# Mutating a nanobody against Immunity protein 7

The target is Immunity protein 7 of a polymorphic toxin system from Eubacteriales, and the binder is a nanobody. All structures and changes in binding described here are computed, not measured.

Target sequence: MVELHGWLSVSATYKDEDSLADFDPDKVLQTVKEIISASGYKIRLKYQNGSAFIDTLICSNHHTKEVDDIIGLYRRISEVATGSYGMIFIRDDEDAEHSNEFQVYVFKKGKCTMKTDTEFSPCIPKIEDAVC

Starting nanobody: EVQLVESGGGLVQPGGSLRLSCAASGSAFSVLDMAWYRQAPGKGRELVAGIRKDGSAEYADSVKGRFTISRDNAKNTLYLQMNSLRPEDTAVYYCAFSLGRLGSESGLHYWGQGTLVTVSS

The two are predicted to dock like this:
Amino acid sequence: MVELHGWLSVSATYKDEDSLADFDPDKVLQTVKEIISASGYKIRLKYQNGSAFIDTLICSNHHTKEVDDIIGLYRRISEVATGSYGMIFIRDDEDAEHSNEFQVYVFKKGKCTMKTDTEFSPCIPKIEDAVC
Amino acid sequence: EVQLVESGGGLVQPGGSLRLSCAASGSAFSVLDMAWYRQAPGKGRELVAGIRKDGSAEYADSVKGRFTISRDNAKNTLYLQMNSLRPEDTAVYYCAFSLGRLGSESGLHYWGQGTLVTVSS
């Protein structure tokens, strides 16, 4: 079983000061919309209080191509709209190394880093953790 | 919606050459990785060549040294130069966007329609 929770606050920003005069936040957001369209997935860019967001929930029996594509989508959006921040929180119980834990993709400042979750993992408590 | 349109396929003799083109709409082309796939009759779709947004390319072993992938971001166009064509290169050729890993593809709705290449005496 795969359980994936993703969210991203989408915000355009310029990449460096040398391109500041050419920076167009509306063009960046249009490119984000085109990346979403090119993915072929039904991901809505939602507006709340003048801010743009996406979110994703996947609950499937197996690790599908969609899981990899959604992670790639969040990464590409974050690279283009470098003011964006958010995360993908994923557990895959068929993963060879991380079957009993969530992995966290953290997106910010155009970068993606991975870490193991310490708040909800291990997902199935280990017997040796019990103390009598 | 983003569209991909392949062209340049046709009938060619063994040892011949063809150049495939893929025209893309919109501004997403320059920020996405791109790939060519092919599907021979009765077979699954296979990766032929991929090119990252930075221009770095990779090739399937069966086409390495004979095919060259390239992109022109100013024209939103992906190319595949196919030289020294063989009968086993006969297939429908498709272009696609990639979301980060070459060889990874999503559903058919962001694939092109394909262009048929026939290599025959």

Numbering runs sequentially along each chain rather than following an antibody scheme.

The starting nanobody lies against a largely helical surface. In CDR1, Ser27 and Ala28 hydrogen-bond to target Glu34, Val31 and Leu32 rest on target Ile35, and Asp33 forms a salt bridge with target Arg76. Lys53 of CDR2 pairs with target Glu79 but also lies near the like-charged Arg76. CDR3 covers target Ala38, Ser39 and Gly40 and reaches Lys65 and Asp69.

Each variant is compared with its parent, the best design up to that point.

## Ser27→Gly and His109→Thr

Would Ser27→Gly with His109→Thr strengthen the binder's grip on the target?

Prediction: No, it weakens the grip greatly, and the parent stays.

In the parent, Ser27 hydrogen-bonds to target Thr31 and Glu34, while His109 in CDR3 lies against target Gly40. Glycine has no hydroxyl to offer and threonine has less reach than histidine, but the variant cannot be placed reliably enough to show which matters.

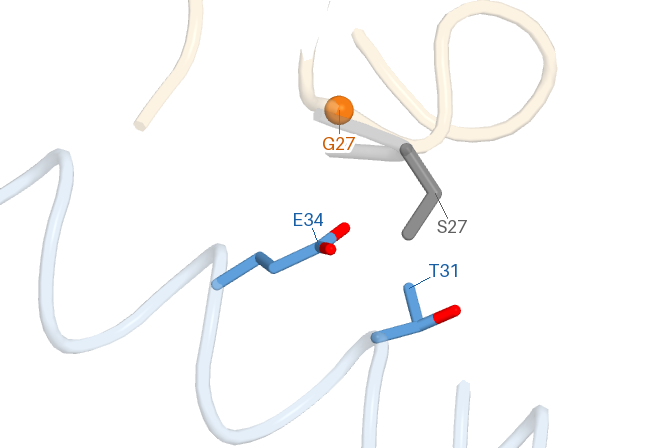
Ser27→Gly beside target Thr31 and Glu34, with the old side chain gray, the new one orange and target residues blue. The close-ups each come from a single predicted structure, whose polar contacts are dashed; only those that persist from model to model count as bonds in the text.

## Val31→Tyr and Ser98→Ile

Which binds more strongly, the parent or the variant with Val31→Tyr and Ser98→Ile?

Prediction: The variant appears stronger and becomes the parent.

Val31 touches target Ile35 and Val80; Tyr31 keeps Val80 and trades Ile35 for Thr31. Position 98 in CDR3 makes no lasting contact either way, and His109 leaves target Gly40. An aromatic ring may cover this rather nonpolar patch better, though Ile98 could help by shaping its loop.

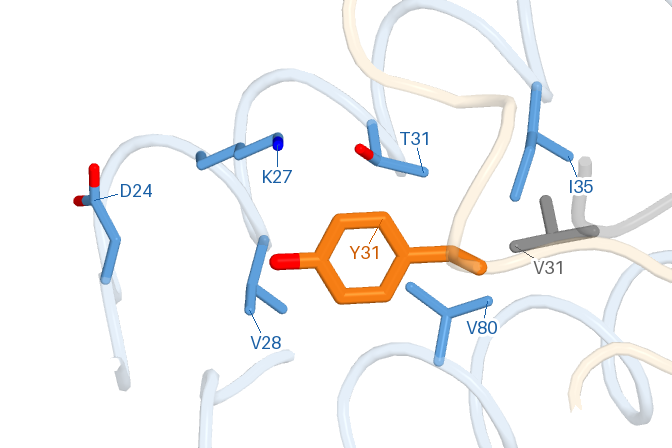
Val31→Tyr among target Val28, Thr31, Ile35 and Val80.

## Ser27→Thr and Ile98→Ala

How would binding shift if the binder took on Ser27→Thr and Ile98→Ala?

Prediction: It would likely weaken, so neither is kept.

Thr27 retains serine's backbone hydrogen bond to target Glu34 and adds bonds to Thr31 and Glu34. Ala98, like Ile98, has no stable contact. The contacts therefore do not explain the loss.

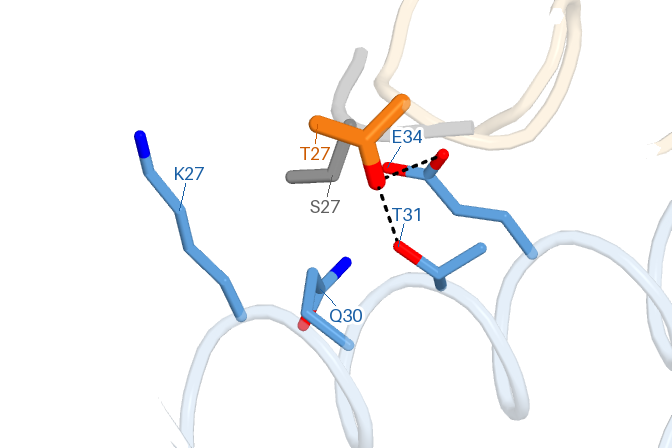
Ser27→Thr near target Lys27, Gln30, Thr31 and Glu34.

## Leu32→Glu and Tyr110→Thr

Are Leu32→Glu and Tyr110→Thr expected to increase affinity?

Prediction: No; a large decrease is expected, and both are dropped.

Leu32 sits on target Ile35 and Arg76, and Tyr110 in CDR3 covers target Ala38. The variant has no dependable pose. Glutamate might seem to suit arginine, but a charge beside Ile35 is probably costly, as may be losing the tyrosine ring.

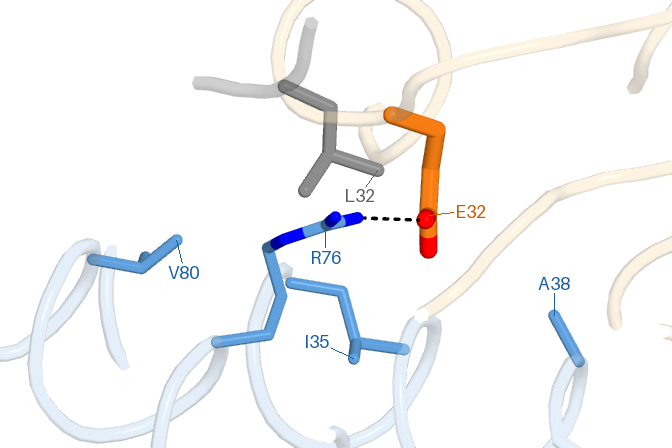
Leu32→Glu beside target Ile35, Ala38, Arg76 and Val80.

## Gly100→Phe and Ser106→Leu

Would I regret ordering Gly100→Phe with Ser106→Leu, binding-wise?

Prediction: Not really; binding is about unchanged, and the parent stays.

Both lie in CDR3. Where glycine makes no regular contact, Phe100 settles against target Asp69, Gly72, Leu73 and Arg76. Leu106 gives up serine's faint touch on target Lys65. Target Arg76 gains a backbone hydrogen bond with binder Leu99 but loses Leu32 and the Asp33 salt bridge, so gains and losses may cancel.

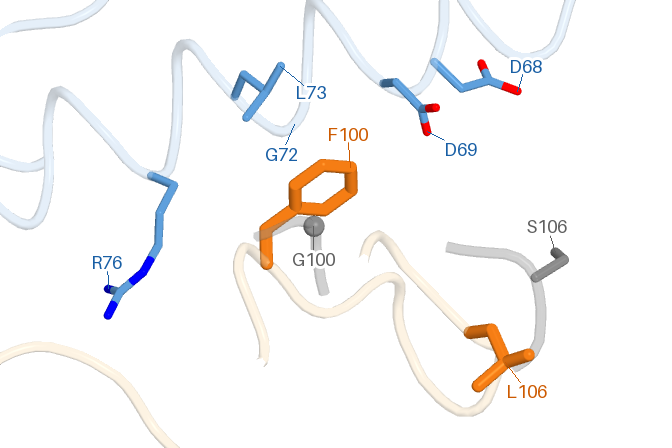
Gly100→Phe and Ser106→Leu with target Asp68, Asp69, Gly72, Leu73 and Arg76.

## Ser27→Gly and Gly107→His

What is the net effect on binding of Ser27→Gly with Gly107→His?

Prediction: A net loss, leaving the parent in place.

Gly27 preserves the backbone bond to target Glu34. In CDR3, Gly107 grazes target Lys65, whereas His107 grazes Ser39 and Asp69, and His109 returns to target Gly40. These small shifts offer no clear cause, although glycine might loosen CDR1.

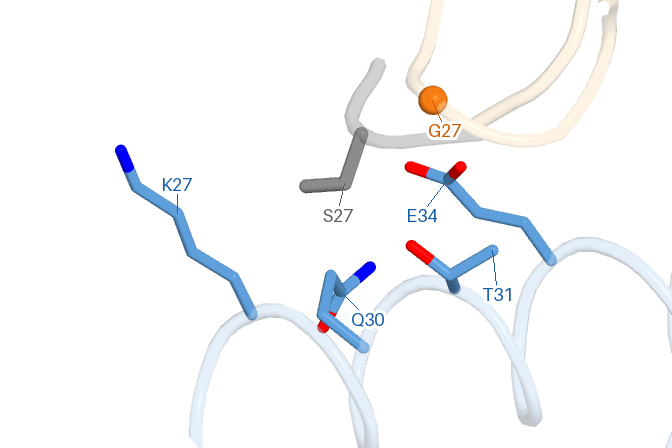
Ser27→Gly near target Lys27, Gln30, Thr31 and Glu34.

## Tyr31→Arg and Leu32→Trp

Would Tyr31→Arg with Leu32→Trp tighten the binder's hold?

Prediction: No, it loosens the hold sharply, and both are discarded.

The parent's two CDR1 residues cover target Thr31, Val80, Ile35 and Arg76. No reliable pose emerges for the variant. Arginine brings charge to a mostly nonpolar patch, and tryptophan may be too bulky for leucine's place.

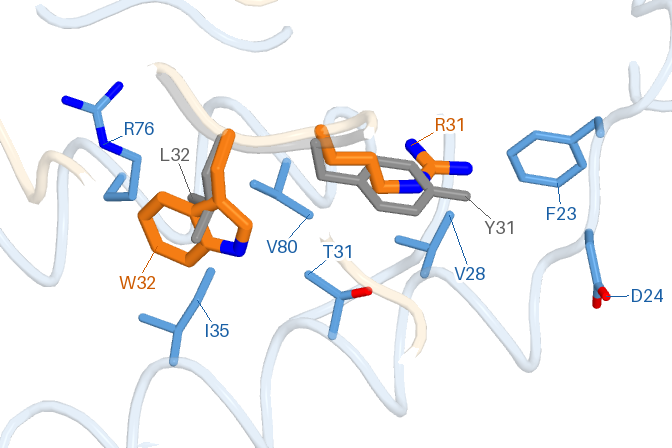
Tyr31→Arg and Leu32→Trp, laid onto the parent's pose, with target Thr31, Ile35, Arg76 and Val80.

## Ser27→Trp and Lys53→Asn

Rank Ser27→Trp with Lys53→Asn against the parent: which binds more strongly?

Prediction: The parent binds more strongly and is retained.

Trp27 keeps the backbone bond to target Glu34 and spreads over Lys27, Thr31 and Glu34. Lys53 only brushes target Glu79, and Asn53 brushes Arg76 and Glu79. A large ring may be wasted on such polar neighbours, or the lysine's charge may be missed.

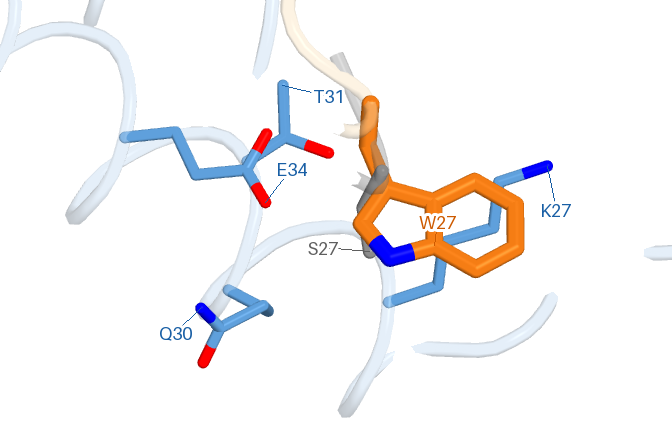
Ser27→Trp with target Lys27, Gln30, Thr31 and Glu34.

## Gly26→Leu and Ile98→Leu

How would binding move with Gly26→Leu and Ile98→Leu?

Prediction: It would likely weaken a great deal, so the parent stands.

Position 26 in CDR1 scarcely meets target Glu34 before or after, and Leu98 gains a backbone hydrogen bond to target Arg76 that Ile98 lacks. Nothing in these contacts accounts for the drop. One possibility is that CDR1 needs a backbone shape that glycine permits.

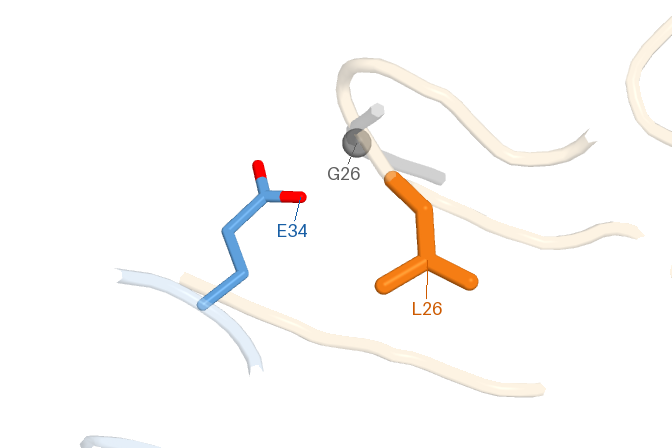
Gly26→Leu beside target Glu34.

## Leu108→Arg

Is Leu108→Arg expected to raise affinity?

Prediction: No; little change is expected, and leucine stays.

Leu108 in CDR3 is only marginally in contact with target Lys65. Arg108 hydrogen-bonds to the backbone of target Gly40 and leans on the loop residue Tyr41, while binder Leu99 picks up target Gly72 and Leu73. The cost of confining a flexible, charged side chain may offset these additions.

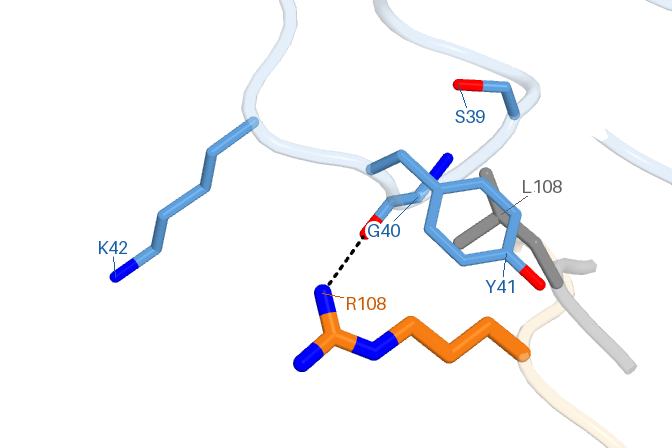
Leu108→Arg, with the parent laid onto the new pose, near target Ser39, Gly40, Tyr41 and Lys42.

## Ser27→Arg and Tyr31→Leu

Is Ser27→Arg with Tyr31→Leu an order I'd regret?

Prediction: Probably; binding gets worse, and neither carries forward.

Arg27 keeps the backbone bond to target Glu34 and lies along Lys27 and Thr31, without forming a salt bridge. Leu31 holds target Val80 but loses tyrosine's contact with Thr31. Reduced coverage, or a positive charge beside the target's lysine, could be responsible.

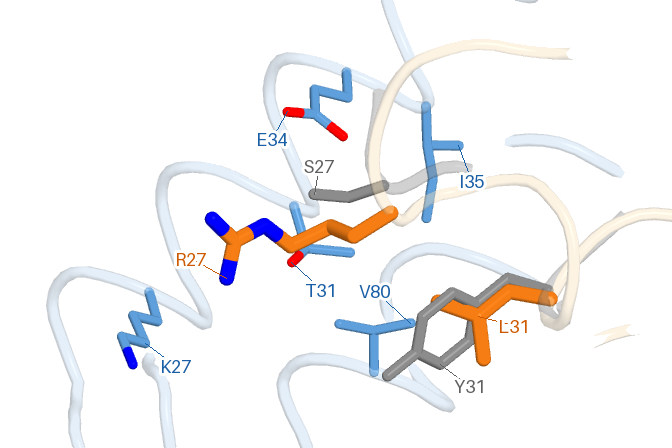
Tyr31→Leu and Ser27→Arg, with the parent laid onto the new pose, near target Lys27, Thr31, Glu34 and Val80.

## Ala28→Lys and Leu32→Thr

What is the net effect of giving the parent Ala28→Lys and Leu32→Thr?

Prediction: A large net loss in binding; the parent remains.

Ala28 bonds through its backbone to target Glu34, and Leu32 rests on target Ile35 and Arg76. The variant's placement is uncertain. Lysine may crowd the close approach of CDR1, while threonine offers less nonpolar surface than leucine.

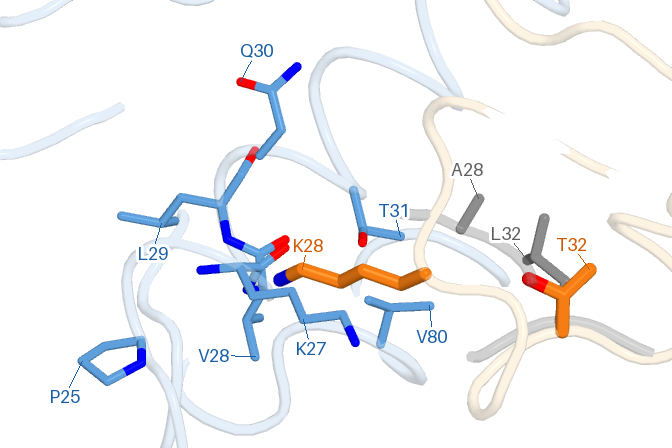
Ala28→Lys and Leu32→Thr, laid onto the parent's pose, near target Lys27, Val28, Thr31 and Val80.

## Leu99→Asp and Leu108→Phe

Would Leu99→Asp with Leu108→Phe strengthen the grip?

Prediction: No, it weakens it severely, and both are set aside.

In the parent's CDR3, Leu99 presses on target Ser39 and Leu108 skims target Lys65. The variant finds no trustworthy pose. Aspartate replaces a nonpolar contact with a charge that is expensive to bury, though phenylalanine's bulk could also contribute.

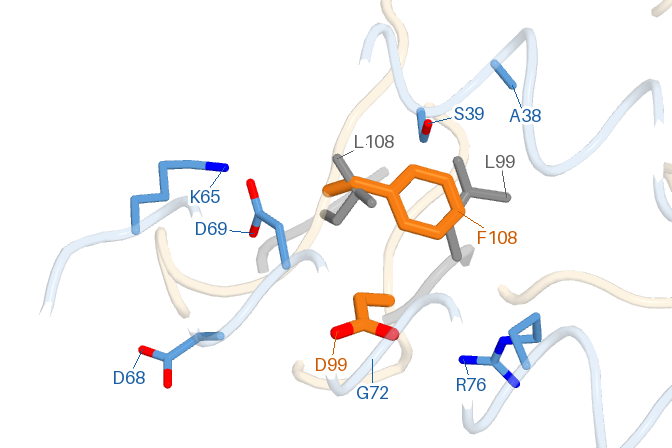
Leu99→Asp and Leu108→Phe near target Ser39, Lys65, Asp69 and Arg76.

## Gly100→Leu

Which binds the target more strongly, the parent or Gly100→Leu?

Prediction: The variant appears stronger and takes over as parent.

Unlike glycine, Leu100 nestles against target Gly72 and Leu73 and makes a backbone hydrogen bond to Arg76. Gly72 has no side chain, which plausibly leaves room on the helix for a nonpolar group. The gain comes even though Leu32 and Asp33 lose target Arg76. Phenylalanine reaches the same patch without a net gain, but its accompanying Ser106→Leu clouds the comparison.

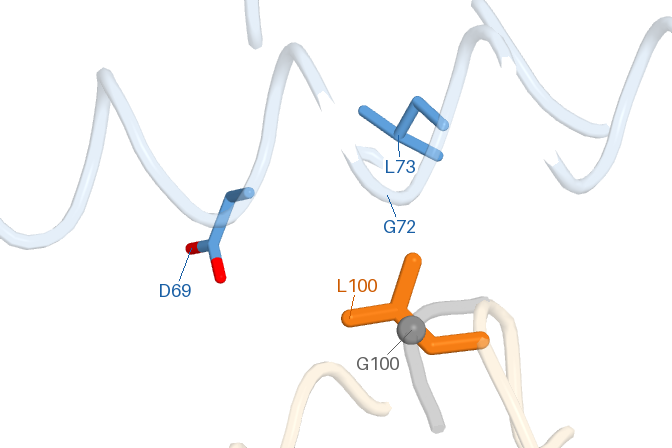
Gly100→Leu with target Asp69, Gly72 and Leu73.

## Gly107→Asp and Leu108→Asn

How would binding respond to Gly107→Asp and Leu108→Asn?

Prediction: It would likely weaken sharply, so both are left behind.

Asp107 swaps glycine's backbone bond to target Lys65 for a salt bridge. In this parent, Leu108 is seated against target Ser39, Tyr41, Asp69 and Leu73, whereas Asn108 hardly reaches Lys65 and Asp69. The salt bridge probably cannot make up for that lost packing.

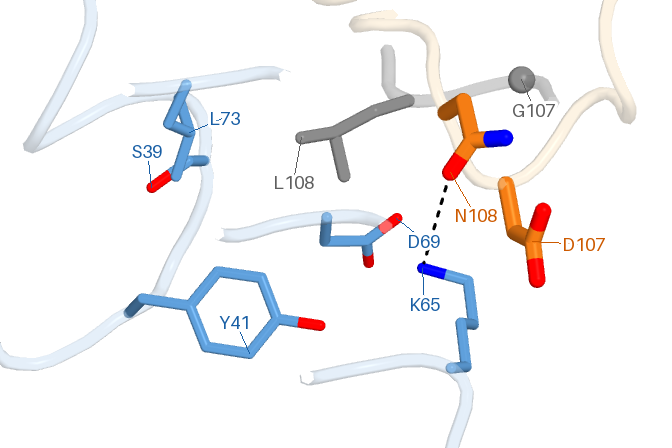
Leu108→Asn and Gly107→Asp with target Ser39, Tyr41, Lys65, Asp69 and Leu73.

## Tyr31→Ile and Leu100→Gly

Should Tyr31→Ile with Leu100→Gly increase affinity?

Prediction: No; a large decrease is expected, and the parent is kept.

Tyr31 here spans target Lys27, Val28, Thr31 and Val80; isoleucine misses Val28. Gly100 gives up target Gly72, Leu73 and the backbone bond to Arg76. Ser27 gains hydrogen bonds and the Asp33 salt bridge returns, but these apparently do not compensate. The result agrees with the predicted benefit of Leu100 alone.

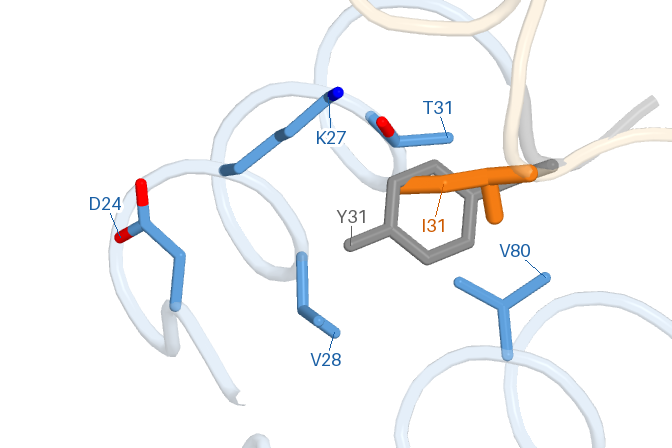
Tyr31→Ile among target Lys27, Val28, Thr31 and Val80.

## Arg101→Pro and Gly107→Glu

Would I regret ordering Arg101→Pro with Gly107→Glu?

Prediction: No, binding improves greatly, and both are carried forward.

Arg101 in CDR3 has no settled contact, whereas Pro101 fits against target Gly72, Arg75, Arg76 and Glu79. Glu107 keeps glycine's backbone bond to target Lys65. Target Arg76 regains Leu32 and the Asp33 salt bridge, and adds a backbone bond with binder Ile98. Proline may stiffen the loop while removing a positive charge near two target arginines, but the two mutations' contributions cannot be separated.

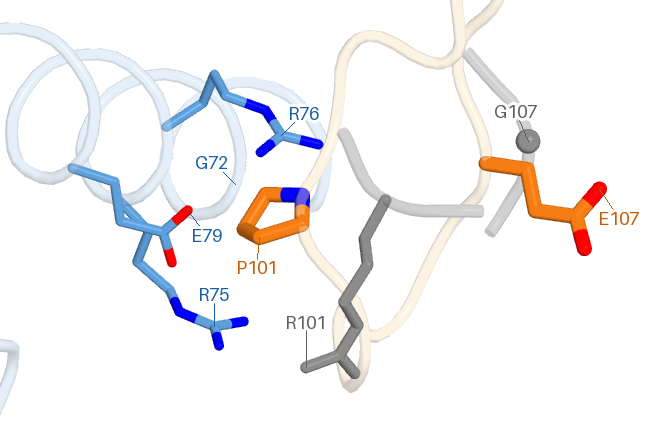
Arg101→Pro and Gly107→Glu, with target Gly72, Arg75, Arg76 and Glu79.

## The best design and what the target favors

The best design carries Val31→Tyr, Ser98→Ile, Gly100→Leu, Arg101→Pro and Gly107→Glu. It is predicted to bind far more strongly than the starting nanobody, with a confidently modelled interface.

Final nanobody: EVQLVESGGGLVQPGGSLRLSCAASGSAFSYLDMAWYRQAPGKGRELVAGIRKDGSAEYADSVKGRFTISRDNAKNTLYLQMNSLRPEDTAVYYCAFILLPLGSESELHYWGQGTLVTVSS

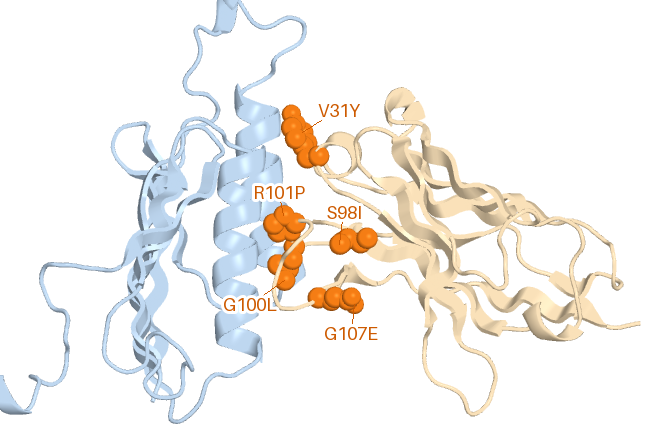
The final complex, with the target pale blue, the binder pale orange and side chains that differ from the start as orange spheres.

In CDR1, the predictions favor small residues at 26 to 28, with backbone bonds to target Glu34, an aromatic Tyr31 over target Val28, Thr31 and Val80, and Leu32 on target Ile35. Target Arg76 is a hub, meeting binder Asp33 and the backbone of residues 98 to 100.

In CDR3, they favor compact nonpolar side chains: Leu99 on target Ala38 and Ser39, Leu100 and Pro101 around target Gly72, and Leu108 between target Tyr41 and Leu73. Tyr110 covers target Ala38, while binder Ser104 and Ser106 hydrogen-bond to target Arg75 and Asp69.

The predictions argue against replacing Ser27 or Leu32, shrinking Tyr31 or Leu100, placing charge at 31 or 99, and putting a short polar residue at 108. Most of these warnings come from paired mutations and are tentative. An added hydrogen bond or salt bridge is not enough by itself: the modelled gains all come with new packing against the target's helices.